Interviewer: The target is a DUF2170 family protein from Halomonas, possibly just one domain of it: MAPNDTQESGLSIAELFEILTRPERLPLEGGLAWPLGDFELDMRNHAIAMSLDDYSSLSMTITRQSEQWVVMAPIAPLAAVASPERFNAMALRLGMAIPLASIGLTEINGQDYYVAYGQLFAESKPASICSELHATAGAALQAAELLQDELR

The starting design is a 68-residue minibinder: MSISRERLKLIREFQIDILKSFGASERLVKFLLDHFKEALRYFAEDNPPEEAEELWKEFKEKIEEAQA

What is the site like?

Designer: Mostly helical. Target residues Met90, Leu94, Met96 and Leu146, with the loop from Ile98 to Leu100, offer hydrophobic surface, while Arg93, Gln142, Glu145 and Asp149 are polar. Every structure and outcome here is computed, and none is measured. Each step edits the parent, the best design so far.

Interviewer: The starting design has no reliable placement, so its contacts are unknown. With E38N, in its second helix, would predicted binding get stronger?

Designer: No, it would weaken. Removing that charge leaves the placement unresolved, so contacts cannot explain it. The parent stays.

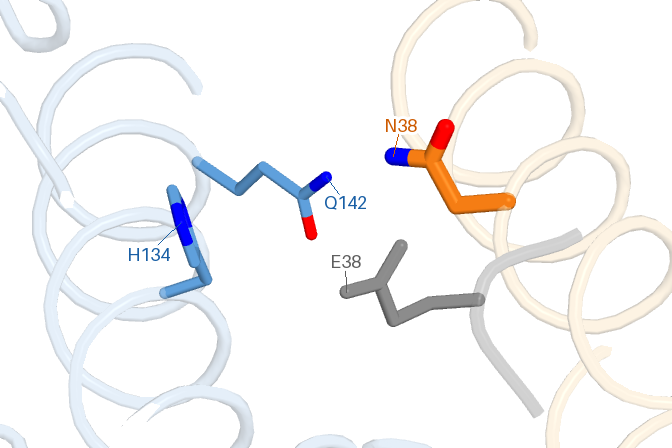
E38N near target His134 and Gln142, with the old side chain gray, the new one orange and target residues blue. Each close-up shows one of several predicted models, with close polar atoms joined by dashes; some don't hold up in repeat predictions, and the text doesn't count them.

Interviewer: Are F14M and L28F, in the first and second helices, a predicted gain or loss?

Designer: Seemingly a loss, so both are dropped. The binder still doesn't settle, and neither hydrophobic swap can be blamed separately.

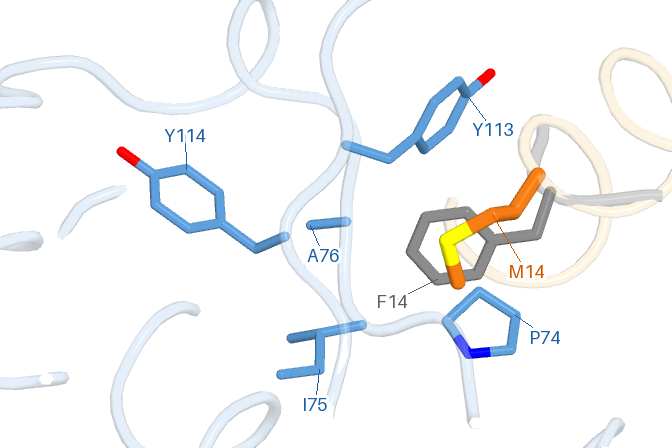
F14M near target Pro74, Ile75 and Tyr113, with the old binder laid onto the new pose.

Interviewer: Would ordering M1Y, at the binder's N-terminus, give me a better binder?

Designer: No, a worse one is predicted. The aromatic ring brings no dependable pose, and Met1 stays.

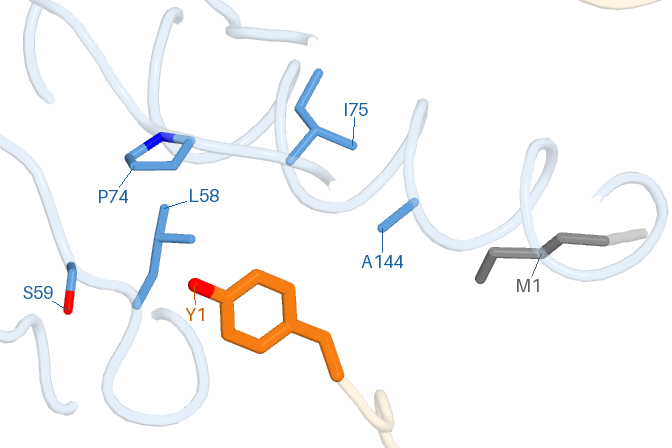
M1Y near target Leu58, Pro74 and Ile75, with the old binder laid onto the new pose.

Interviewer: If the first helix carried F22L, would binding strengthen?

Designer: No, it is expected to weaken. With the placement uncertain before and after, I can't say why. Phe22 remains.

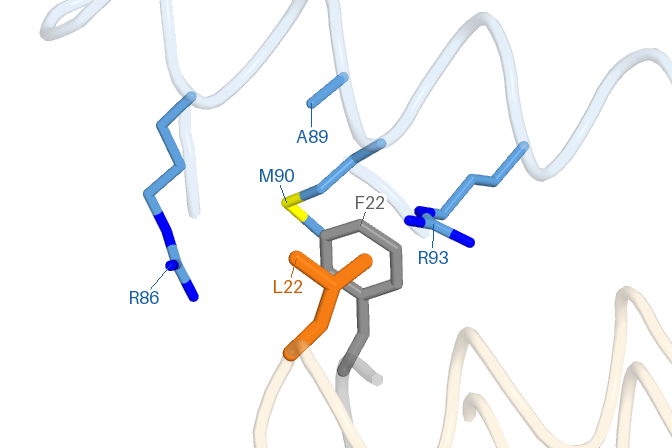
F22L near target Arg86, Ala89, Met90 and Arg93.

Interviewer: H35Q replaces a second-helix histidine whose contacts are likewise unknown. Gain or loss?

Designer: A predicted gain, making this the parent. The binder now has a credible pose, with Gln35 against target Ile98 and hydrogen-bonded to target Gln142. A flexible, neutral amide probably suits this border between greasy and polar surface.

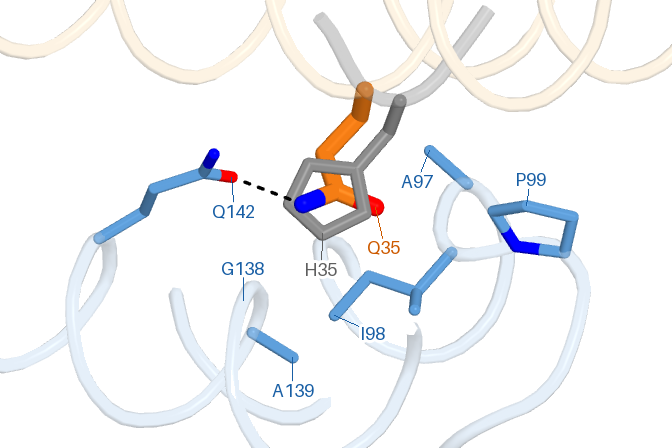
H35Q near target Ile98, Pro99 and Gln142.

Interviewer: Binder Phe14 now rests on target Met96, and binder Leu28 on target Leu146. Would F14V with L28I be a better binder?

Designer: No, a worse one by prediction, and the pose becomes unreliable. Branching next to the backbone may strain the helices, or valine may fall short of Met96. Both edits are dropped.

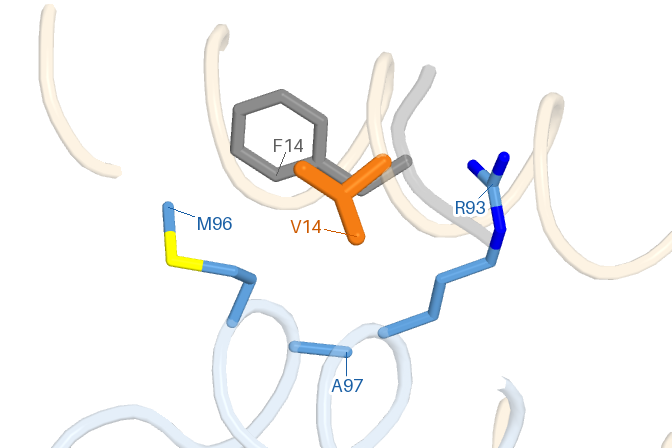
F14V near target Arg93, Met96 and Ala97.

Interviewer: Binder Arg27 lies along target Glu145, Leu146, Gln148 and Asp149, with hydrogen bonds and a salt bridge. Binder Tyr42 touches target Leu100 and Ser131. Would R27H with Y42W strengthen binding?

Designer: No, modelled binding weakens and the placement turns uncertain. Histidine lacks arginine's reach and dependable charge, and tryptophan may crowd its spot; either could be responsible. The parent stands.

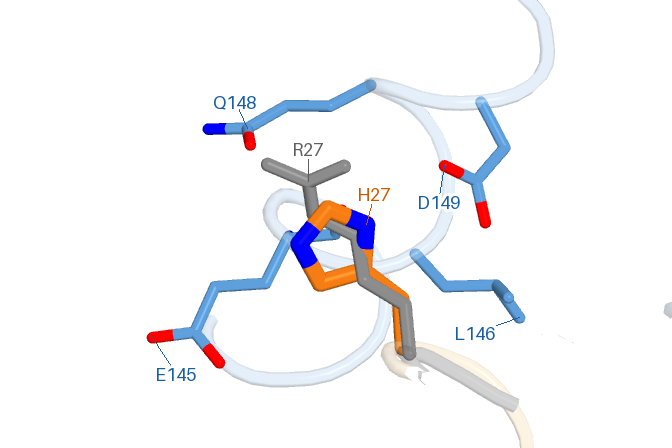
R27H near target Glu145, Leu146, Gln148 and Asp149.

Interviewer: Q35Y replaces the glutamine touching target Ile98 and Gln142. Which way does that go?

Designer: Seemingly a large loss in predicted binding, with no trustworthy pose left. As with histidine, a rigid ring may fit poorly here. Gln35 stays.

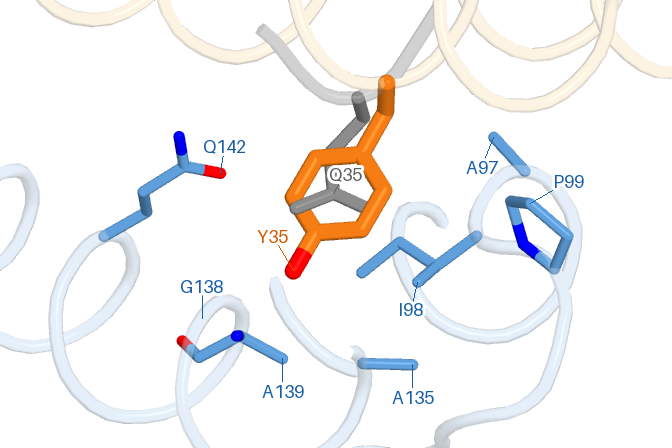
Q35Y near target Ile98, Pro99 and Gln142.

Interviewer: Binder Leu10 has no lasting target contact, and Asp34 only grazes target Gln142. Would ordering L10Q with D34E give me a better binder?

Designer: Yes, a better one is predicted, and both carry forward. Glu34 leans on Gln142, and binder Lys30 gains a salt bridge to target Glu145, while Gln10 stays out of contact. Glutamate's extra reach plausibly helps, though the edits aren't separated.

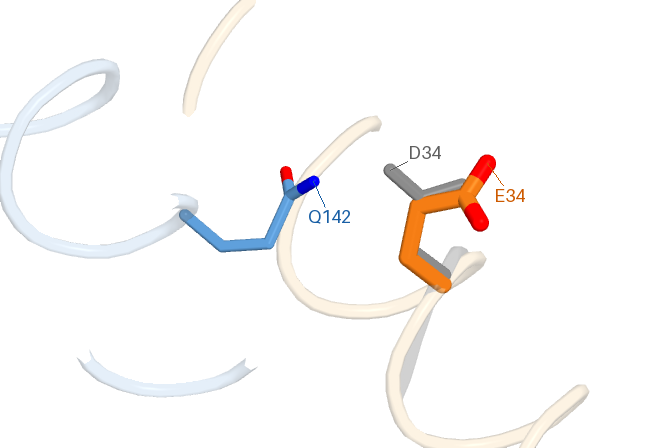
D34E beside target Gln142.

Interviewer: Binder Phe31 nestles among target Leu94, Ile98, Gln142, Ala143 and Leu146, and Gln35 now just rests on Ile98. Would F31Y with Q35D bind more strongly?

Designer: No, it is computed to bind far more weakly, without a reliable pose. A hydroxyl in that mostly greasy pocket and a charge beside Ile98 could each be costly to bury. Neither is kept.

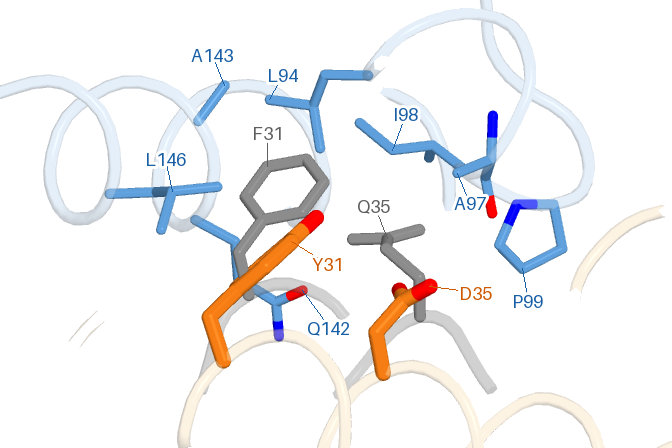
F31Y and Q35D near target Leu94, Ile98, Gln142 and Leu146.

Interviewer: Binder Gln15, in the first helix, brushes target Ala97. Is Q15S a gain or a loss?

Designer: A predicted gain, so it joins the parent. Serine also just brushes Ala97, and binder Ile11 loses its contact with target Pro99. The contacts don't account for the improvement.

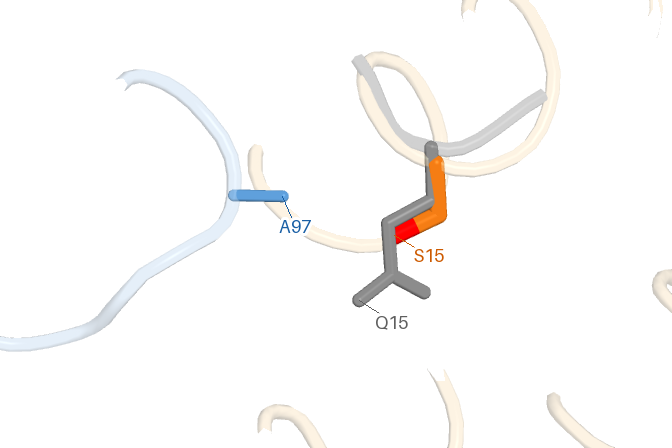
Q15S beside target Ala97.

Interviewer: Binder Glu38 sits against target Pro99, while Gln67, in the third helix, has no regular target contact. Would E38V with Q67K make a better binder?

Designer: Yes, by prediction, and both are kept. Val38 still covers Pro99, Lys67 makes no stable contact, and binder Met1 leaves target Ser128. A nonpolar side chain may suit proline better than glutamate or the earlier asparagine, but valine's share isn't isolated.

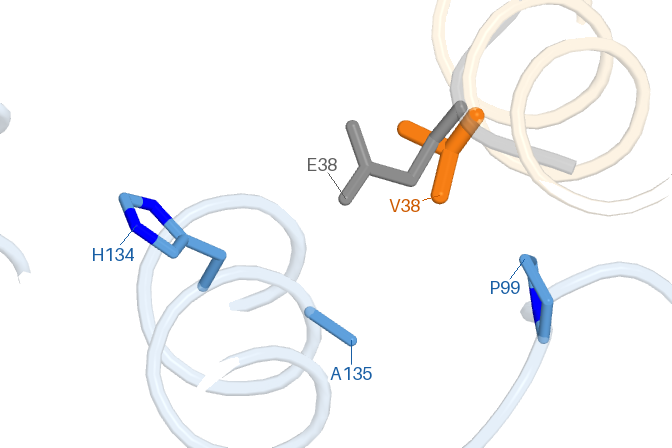
E38V near target Pro99, His134 and Ala135.

Interviewer: Binder Glu45, late in the second helix, has no persistent partner on the target. Would E45V strengthen binding?

Designer: No, predicted binding stays about the same. Valine only skims target Gly30, probably burying too little to matter. The parent keeps Glu45.

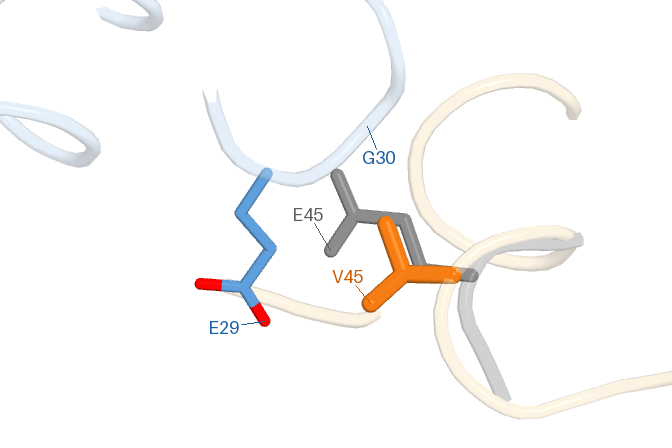
E45V near target Glu29 and Gly30.

Interviewer: Binder Arg27 hydrogen-bonds to target Gln148 and the Glu145 backbone, lies on Leu146 and pairs with Asp149. Is R27N a gain or a loss?

Designer: Seemingly a large loss in modelled binding. Asparagine still touches Leu146 and hydrogen-bonds to Asp149, but the salt bridge and the other hydrogen bonds vanish. Length and positive charge both appear to matter, so Arg27 stays.

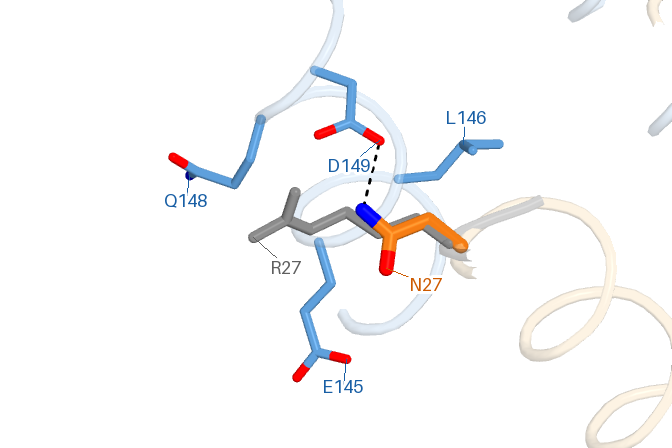
R27N near target Glu145, Leu146, Gln148 and Asp149.

Interviewer: Would ordering R27S with R41L give me a better binder? That changes the same arginine, plus binder Arg41, which grazes target Gly31.

Designer: No, a worse one is expected, so the parent stands. Ser27 touches target Leu146 and Asp149, it and binder Ser25 hydrogen-bond to target Glu150, and Leu41 has no consistent contact. The new bonds probably cannot replace arginine's network, though R41L may contribute.

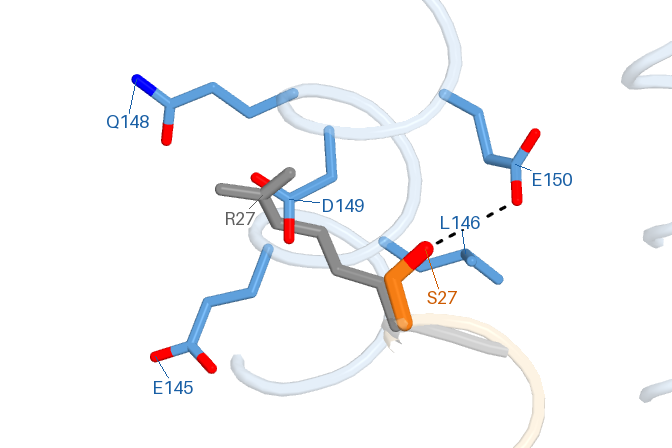
R27S near target Leu146, Asp149 and Glu150.

Interviewer: Binder Phe22 spans target Ala89, Met90 and Arg93. With F22V, would binding get stronger?

Designer: No, it is predicted to weaken. Valine reaches only Met90, although binder Ser21 now touches and hydrogen-bonds to Arg93. Leucine also fared worse here, so the patch likely favors a broad ring. Phe22 stays.

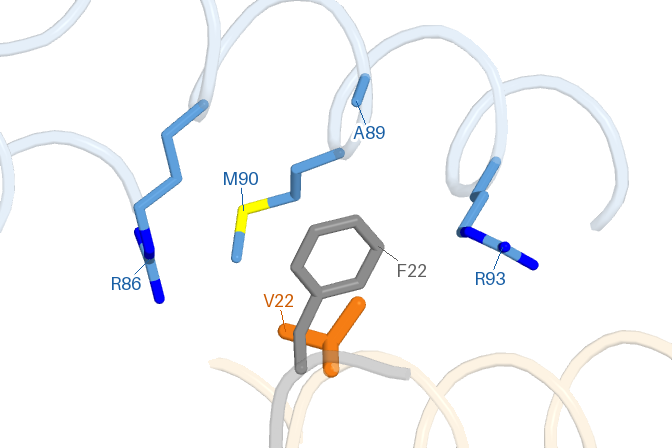
F22V near target Arg86, Ala89, Met90 and Arg93.

Interviewer: Which design is best overall?

Designer: The one carrying L10Q, Q15S, D34E, H35Q, E38V and Q67K. Its predicted binding is far better than the start's, and its interface is modelled with confidence: MSISRERLKQIREFSIDILKSFGASERLVKFLLEQFKVALRYFAEDNPPEEAEELWKEFKEKIEEAKA

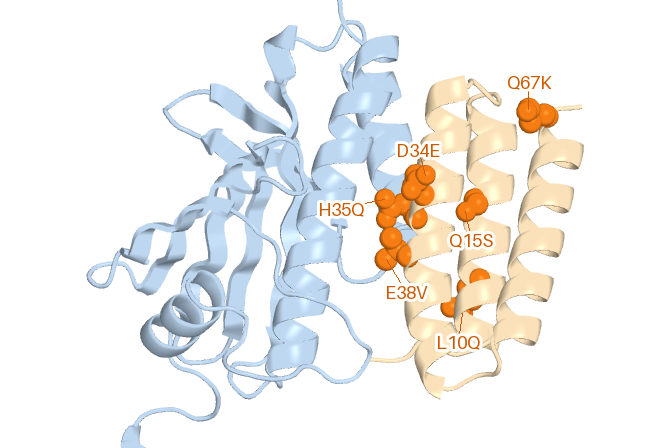
The final complex, with the target pale blue, the binder pale orange and side chains that differ from the start as orange spheres.

Interviewer: What does this target want from a binder?

Designer: The predictions favor a hydrophobic center with polar edges. Binder Phe31 fills the pocket lined by target Leu94, Ile98 and Leu146, with binder Leu28 alongside. On the first helix, Phe14, Ile18 and Phe22 cover the target from Ala89 to Met96. Binder Val38 and Ala39 offer small nonpolar side chains to target Pro99, and binder Tyr42 rests on target Leu100 and hydrogen-bonds to the Ser131 backbone.

At the edges, they favor a long, positive arginine at binder position 27 for target Asp149, and a flexible, neutral glutamine at 35. Binder Lys30 pairs with target Glu145, and binder Glu34 reaches target Gln142.

They argue against shortening Arg27, shrinking Phe22 or placing a ring at 35. Less certainly, since those edits come in pairs, they disfavor a hydroxyl at 31, an acid at 35, and valine at 14 or isoleucine at 28.